The target is dephospho-CoA kinase from Actinomycetes.

Target sequence: MGVPRILITGMSGVGKSTLLSALGDRGHRVIDTDYGPWKTADGLWDEPRVSELLDSVASVVVAGTVENQGRFYDRLDHRVLLSAPEEVILARVAHRTNNPYGRTESDRRDIRLNLRMIEPLLRTRATMELDGTDPVERLADRVEKLLLE

Starting binder sequence: PSEKERLIAENKKILEEIKKVFGEVLESESRKKVLDEVISQFEKAVETIEVEDLKVLLERFKKAKKDKDLLERVKNARNDDDLFHILLRLVNPN

Here is the predicted structure of the unmutated complex.
């Protein structure tokens, strides 16, 4: 029987938190590493804490995009890239109310660089890609299927 | 050459500088595979990325070369996936 450990990764604005919340509402164990005790002060995953999580649970969906996440790739059954077209990302960050990031030209340049230079790199290491423009319940259905393999 | 061809040629020059700085960061022939993979992905963007955006990326690589903590993490990377994600910091240090 599978005991899947799933990473959902992707650039800011693709909808990782929304997807994770939908999975949590369905009763799955979800960890959004942007909150709580999962990062050290330098923005990296707390490696002992993440290692203990992965050792101790039957299944988990973890969301995050951090410098040291690759150290854990051998311990993840799936690495899911959540992506969206550049113009969708730019529109989402321009209109969201909970984070002012993305409203300056400097922010917009960073977003373009991330999507054009970093996202393709994340894609090379992903085992599956999901379109962040799909309805969130459909995305959650896709991830849930991986949990049930 | 057309204006588009000139802009692409400029991007290729900038990418060659990025590759040089990136190679200096790695310091090891054994890590050439990761370098080649990253540069291969960057080459796919050359025809569509704005020249000014790629110049910003080059400056970030030059700054990263002076970042002793980052260089130490690169030196101590456990495997290729670890190294790969450390190097994403070079692209966006924020």
């Amino acid at each position: 029987m599978g005991v899947p450990r799933i990473l959902i990764t992707g650039m800011s604005g693709v909808g990782k938190s929304t997807l994770l919340s939908a999975l949590g509402d369905r009763g799955h164990r979800v960890i959004d590493t942007d909150y709580g005790p999962w990062k050290t002060a330098d923005g990296l995953w707390d490696e002992p804490r993440v290692s203990e999580l992965l050792d101790s649970v039957a299944s988990v969906v973890v969301a995050g995009t951090v410098e040291n996440q690759g150290r854990f790739y051998d311990r993840l059954d799936h690495r899911v890239l959540l992506s969206a077209p550049e113009e969708v990302i730019l529109a989402r960050v321009a209109h969201r109310t909970n984070n002012p990031y993305g409203r300056t030209e400097s922010d917009r340049r960073d977003i373009r660089l991330n999507l054009r230079m970093i996202e393709p790199l994340l894609r090379t290491r992903a085992t599956m890609e999901l379109d962040g423009t799909d309805p969130v319940e459909r995305l959650a259905d896709r991830v849930e299927k991986l949990l049930l393999e | 050459p057309s204006e588009k061809e000139r802009l692409i040629a400029e991007n290729k020059k900038i990418l060659e500088e990025i590759k040089k700085v990136f190679g200096e960061v790695l310091e090891s022939e054994s890590r050439k595979k990761v370098l080649d993979e990253v540069i291969s992905q960057f080459e796919k963007a050359v025809e569509t990325i704005e020249v000014e955006d790629l110049k910003v990326l080059l400056e970030r690589f030059k700054k990263a070369k002076k970042d002793k903590d980052l260089l130490e993490r690169v030196k101590n990377a456990r495997n290729d996936d670890d190294l790969f994600h450390i190097l994403l910091r070079l692209v966006n240090p924020n």

All structures and binding effects described here are computed predictions, not measurements.

## Step 1: positions 3 and 9

The binder takes E to K at position 3 and A to E at position 9, both in helix 1 and without steady target contacts. Computed binding is essentially unchanged, and the starting design remains the running best. Neither new side chain engages the target, which probably explains why their charges matter so little.

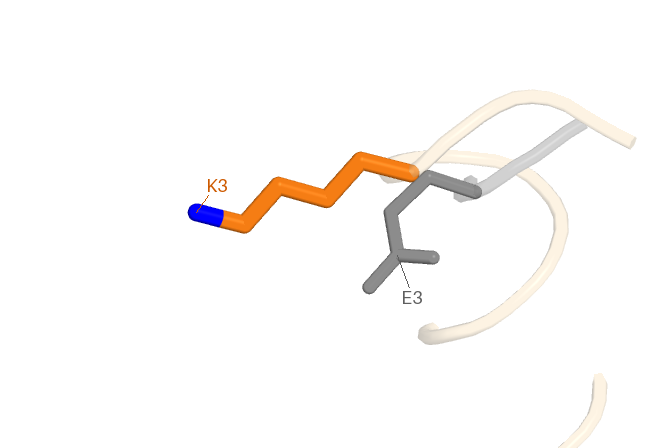
E to K at position 3, old side chain gray and new orange; target residues, blue in close-ups, are too distant to appear. Dashes in these pictures mark polar contacts in a single prediction; the text counts only contacts that most of the models share.

## Step 2: positions 53 and 82

D to G at position 53 removes a helix 3 side chain that lies against target R109 and L113 and forms salt bridges with R109 and R112. D to K at position 82, in helix 5, reverses a charge paired with target R71. Predicted affinity is much higher, and both mutations enter the running best.

G53 only grazes the target, while K82 pairs with target E47 but stays near the like-charged R71. Binder A45 and V46 now meet target M117, and binder I49 reaches target L113. This added hydrophobic packing may outweigh the lost salt bridges, though neither mutation can be credited alone.

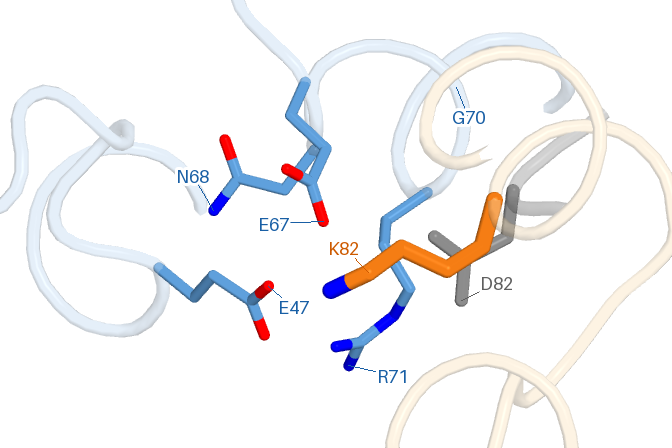
D to K at position 82, with target E47, E67 and R71.

## Step 3: positions 73, 89 and 91

R to Q at position 73 and R to E at position 89 replace the salt-bridge partners of target E67. V to L at position 91 enlarges a residue resting on target L113, M117 and I118. The variant ranks far worse than the running best and is dropped. No reliable bound arrangement emerges, plausibly because target E67 loses its positive partners and would face an acid.

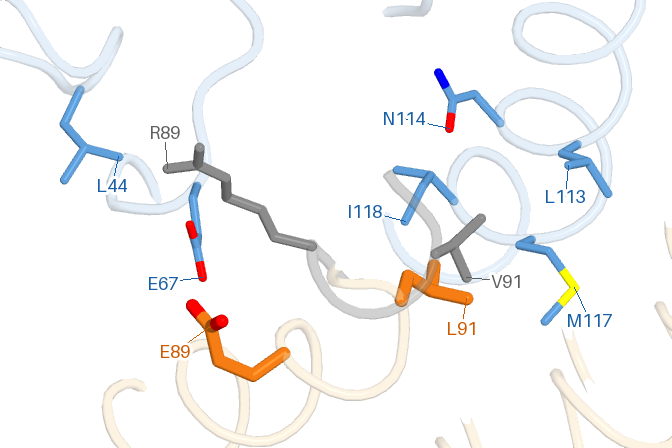
V to L at position 91 and R to E at position 89, with target E67, M117 and I118.

## Step 4: positions 78, 84 and 92

This step combines R to D at position 78, F to K at position 84 and N to S at position 92. Loop residue R78 lies against target R71, F84 in helix 5 covers target L121 and R125, and N92 hydrogen-bonds to target N114. Computed binding goes down sharply, so none is kept. The binder's placement is uncertain, but lysine would probably cover target L121 poorly and repel R125.

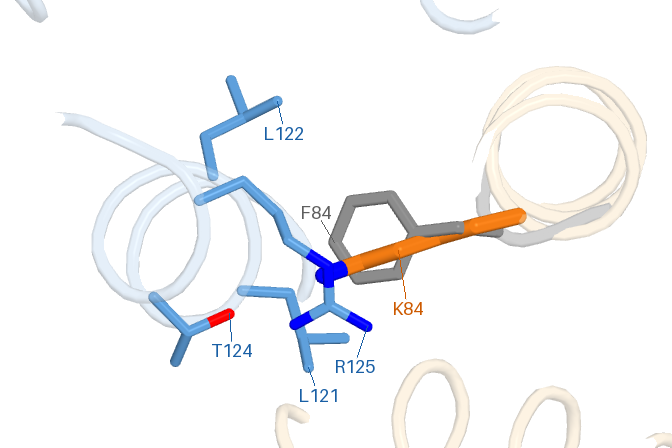
F to K at position 84, overlaid on the earlier pose, with target L121 and R125.

## Step 5: positions 57 and 81

L to Y at position 57 alters a helix 3 contact with target L113 and M117. D to P at position 81 replaces an acid that touches target G70 and Y73 and pairs with R125. The pair is computed to be strongly unfavorable and is discarded. The new contacts cannot be assigned with confidence. Tyrosine may crowd the hydrophobic patch, and proline cannot supply the salt bridge.

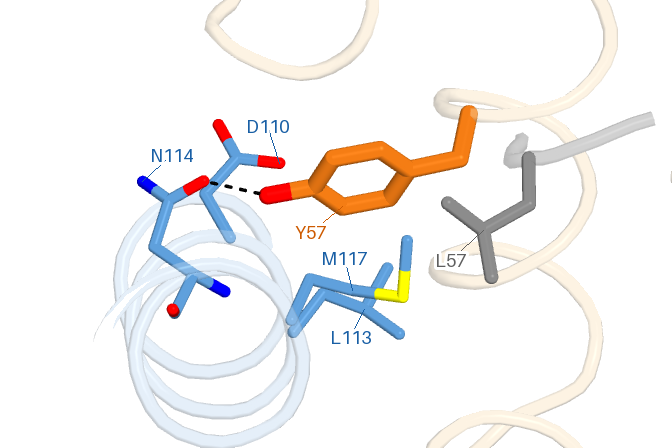
L to Y at position 57, with target L113, N114 and M117.

## Step 6: positions 38 and 73

V to I at position 38 enlarges a helix 2 residue touching target L121, and R to A at position 73 removes helix 4's salt bridge to target E67. Predicted affinity is far lower, and the running best stands. The binder shifts, leaving both new residues without steady contacts, and binder K82 and L88 lose contacts too. The missing charge pair, the extra bulk or both could drive the shift.

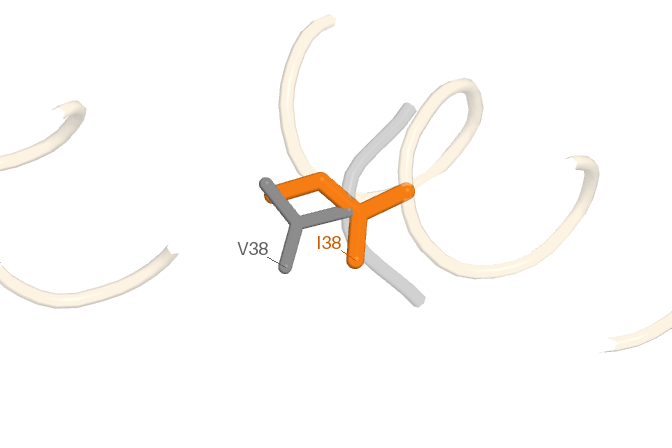
V to I at position 38, with the old binder overlaid on the new pose and no target residue near enough to draw.

## Step 7: positions 45 and 52

The mutations are A to Q at position 45, where helix 2 meets target M117, and E to I at position 52, which only brushes target R109. They are predicted to destabilize the complex greatly and are not kept. Q45 still meets target M117, I52 has no steady partner, and binder K82 leaves target R71. These modest changes do not explain so large a loss.

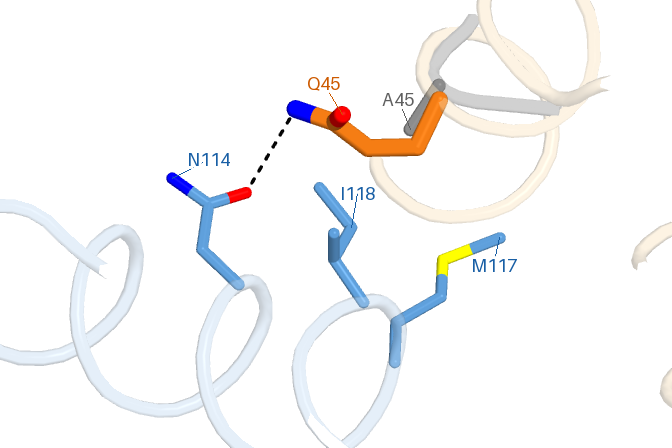
A to Q at position 45, with the old binder overlaid on the new pose, near target M117 and I118.

## Step 8: positions 45 and 79

A to V at position 45 puts a branched side chain at the contact with target M117. N to S at position 79 shortens a loop residue that skims target G70 and R71. This variant ranks much worse and is set aside. Neither new residue holds a contact, binder K82 loses target E47 and R71, and binder V91 loses target L113. Valine's bulk or weaker helix preference may alter how helix 2 sits.

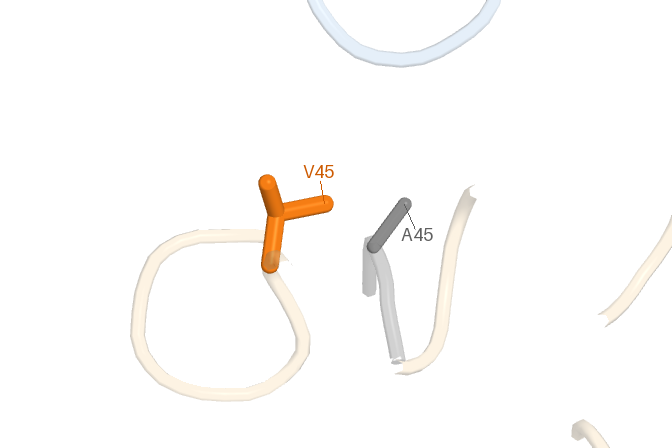
A to V at position 45, with the old binder overlaid on the new pose and no target residue within drawing range.

## Step 9: positions 37 and 85

E to Q at position 37 neutralizes a partner of target R125. H to L at position 85 replaces a ring that touches target E67, Q69 and Y73 and hydrogen-bonds to Y73. Computed binding goes down, so the running best is retained. Q37 loses the salt bridge, L85 keeps only target E67 and Q69, and binder K82 parts from target E47 and R71. The lost polar interactions are a likely cause.

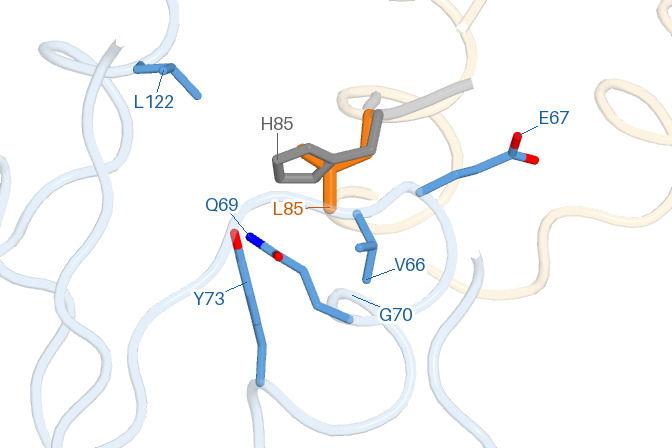
H to L at position 85, with target E67, Q69 and Y73.

## Step 10: positions 38, 79 and 84

V to Y at position 38 and F to Y at position 84 alter residues resting on target L121, with F84 also touching target R125. N to D at position 79 adds a charge where the binder skims target G70 and R71. The combination is computed to be unfavorable and is dropped.

Both tyrosines touch target L121, and D79 pairs with target R71. However, Y84 leaves target R125, and the salt bridges from binder R73 and K82 disappear, apparently costing more than the new contacts return.

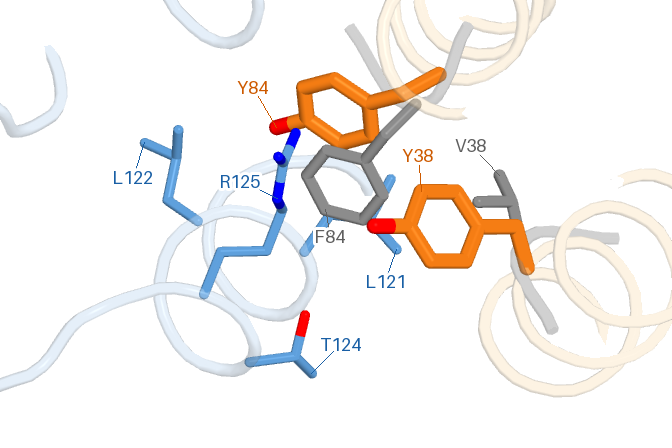
F to Y at position 84 and V to Y at position 38, with target L121 and R125.

## Step 11: positions 61, 73 and 81

The binder takes F to L at position 61, R to I at position 73 and D to S at position 81. F61 grazes target M117, R73 pairs with target E67, and D81 pairs with target R125 while touching G70 and Y73. Predicted affinity is much lower, and none carries forward. The model finds no dependable placement, perhaps because both salt bridges are removed together.

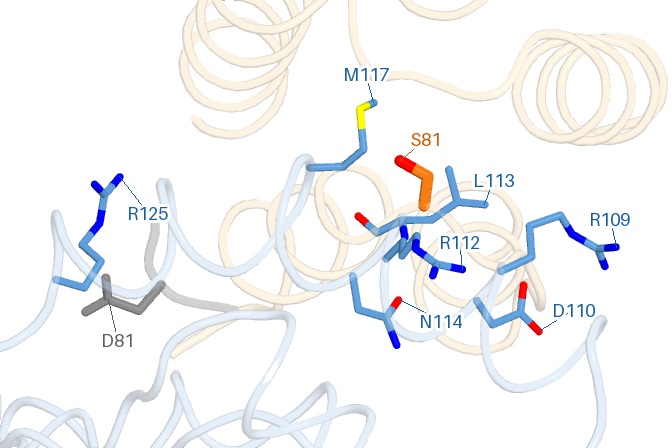
D to S at position 81, overlaid on the earlier pose, with target residues including M117 and R125.

## Step 12: positions 82 and 84

K to E at position 82 reverses a charge that pairs with target E47 beside R71. F to I at position 84 removes the ring over target L121 and R125. Computed binding falls steeply, leaving the running best in place. E82 forms a salt bridge with target R71, while I84 keeps target R125 but loses L121. Binder V46 also leaves target M117, so poorer hydrophobic packing is a plausible cause.

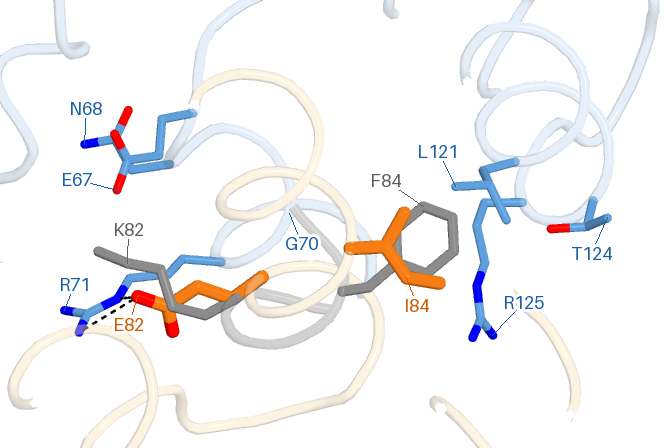
K to E at position 82 and F to I at position 84, with target R71, L121 and R125.

## Step 13: positions 81, 85 and 88

Helix 5 receives D to F at position 81, H to I at position 85 and L to W at position 88. D81 pairs with target R125, H85 hydrogen-bonds to target Y73, and L88 sits among target I118, L121 and L122. The variant ranks far worse and is discarded. No trustworthy complex is predicted. The replacements cannot make the same polar interactions, and tryptophan may be too large for its site.

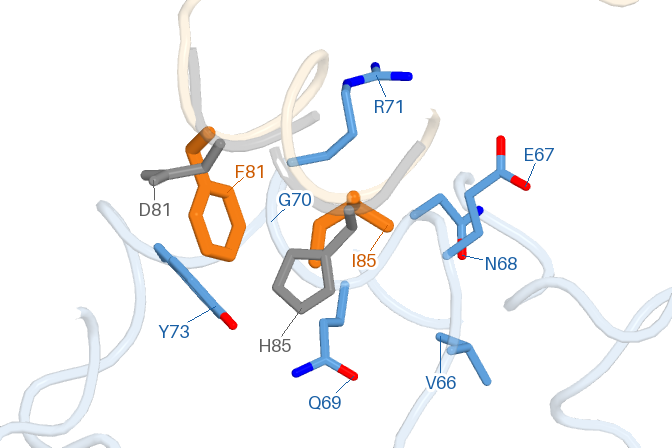
H to I at position 85 and D to F at position 81, overlaid on the earlier pose, with target Q69, G70 and Y73.

## Step 14: positions 53, 67 and 86

G to D at position 53 restores the starting residue where glycine grazes target R109 and L113. With it come D to S at position 67, a loop site without steady contacts, and I to V at position 86, which touches target E67. Together they are predicted to stabilize the complex, and all three join the running best.

D53 regains salt bridges with target R109 and R112, S67 stays off the interface, and V86 still touches target E67. The restored charge pairs may help, but their effect is not isolated.

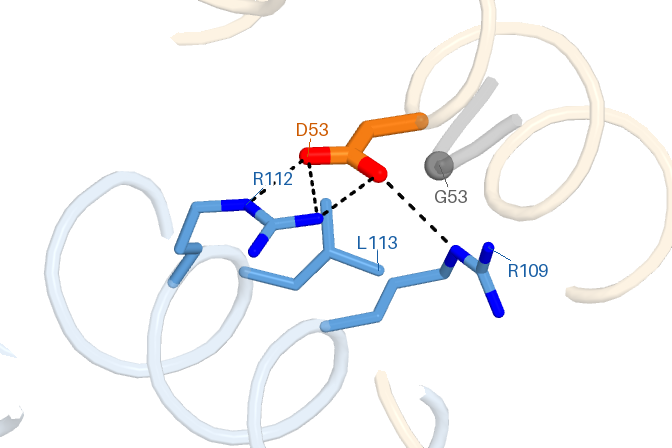
G to D at position 53, with target R109, R112 and L113.

## Step 15: positions 43 and 82

E to K at position 43 changes a helix 2 residue with no steady target partner. K to D at position 82 replaces a lysine that now touches only target N68. Computed binding goes up, making this the running best.

K43 stays clear of the target, while D82 pairs with target R71. Binder R78 and E50 gain salt bridges to target E47 and R116, respectively, although binder H85 and L88 lose some packing. Better charge matching may contribute, but the acid's value is uncertain: step 2 gains while removing one here, and step 12 loses while adding one.

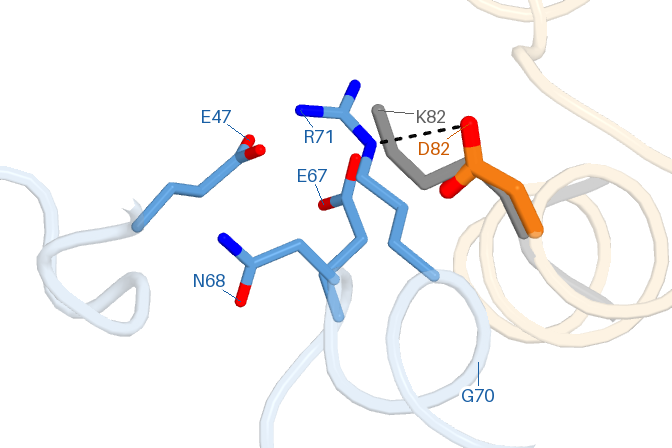
K to D at position 82, with target E47, N68 and R71.

## Step 16: positions 34, 45 and 84

This step makes V to L at position 34, A to V at position 45 and F to A at position 84. V34 has no steady contact, A45 meets target M117, and F84 covers target L121 and R125. Predicted affinity is lower, so the mutations are dropped.

L34 brushes target R125, V45 touches target R116 and M117, and A84 retains the ring's partners. Despite some new contacts from helix 5, binder Q41 and F42 leave target L121, and binder E37 loses its salt bridge. The ring may help seat these neighbors.

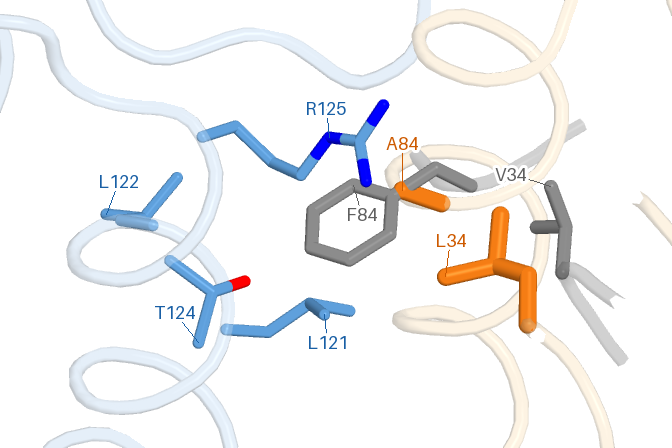
F to A at position 84 and V to L at position 34, with target L121 and R125.

## Step 17: positions 45 and 84

A to P at position 45 alters the contact with target M117, and F to K at position 84 alters that with target L121 and R125. The pair is computed to be highly unfavorable and is not kept. The binder cannot be placed reliably. Proline probably distorts helix 2, and lysine would bring a like charge toward target R125.

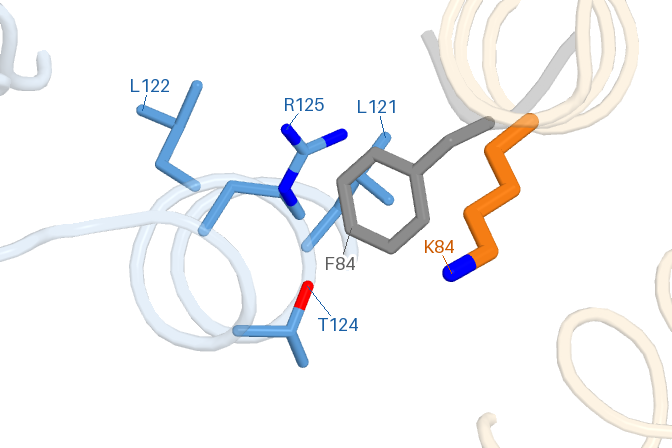
F to K at position 84, with target L121, L122 and R125.

## Resulting design

The best design overall comes from step 15: PSEKERLIAENKKILEEIKKVFGEVLESESRKKVLDEVISQFKKAVETIEVEDLKVLLERFKKAKKSKDLLERVKNARNDDDLFHVLLRLVNPN

It ranks far better than the start, yet differs only by E to K at position 43, D to S at position 67 and I to V at position 86, since both step 2 mutations are reversed. Of the three, only V86 touches the target, so their direct contacts do not explain the predicted gain. The packing that binder A45, V46 and I49 acquire in step 2 persists.

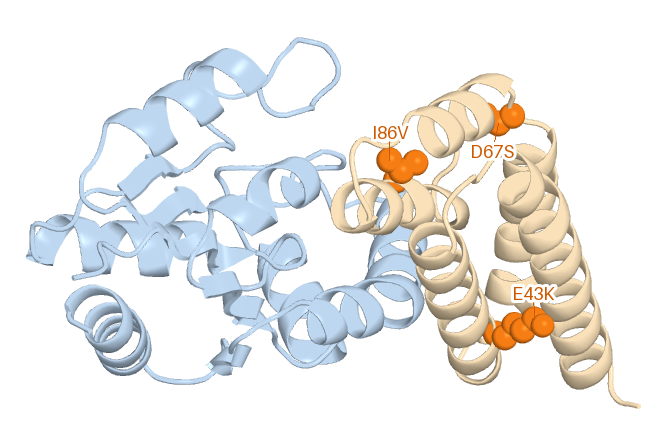
The final complex, with the target pale blue, the binder pale orange and side chains that differ from the start as orange spheres.

## What the predictions favor

The predictions favor hydrophobic cover over target L113, M117, I118 and L121, supplied by binder V38, F42, A45, V46, I49, L57, F84, L88 and V91. Small alanine at position 45 and aromatic phenylalanine at position 84 appear preferred, as every variant replacing either ranks worse, though always alongside other mutations.

Around this patch, they favor complementary polar groups. Binder E37 and D81 pair with target R125, binder R73 and R89 with target E67, and binder H85 hydrogen-bonds to target Y73. Aspartates at binder positions 53 and 82 also meet target arginines, but seem more negotiable.

The computed results argue against removing the partners of target E67, Y73 or R125, placing lysine at binder position 84, introducing proline into the contacting helices, or crowding the hydrophobic patch with larger side chains.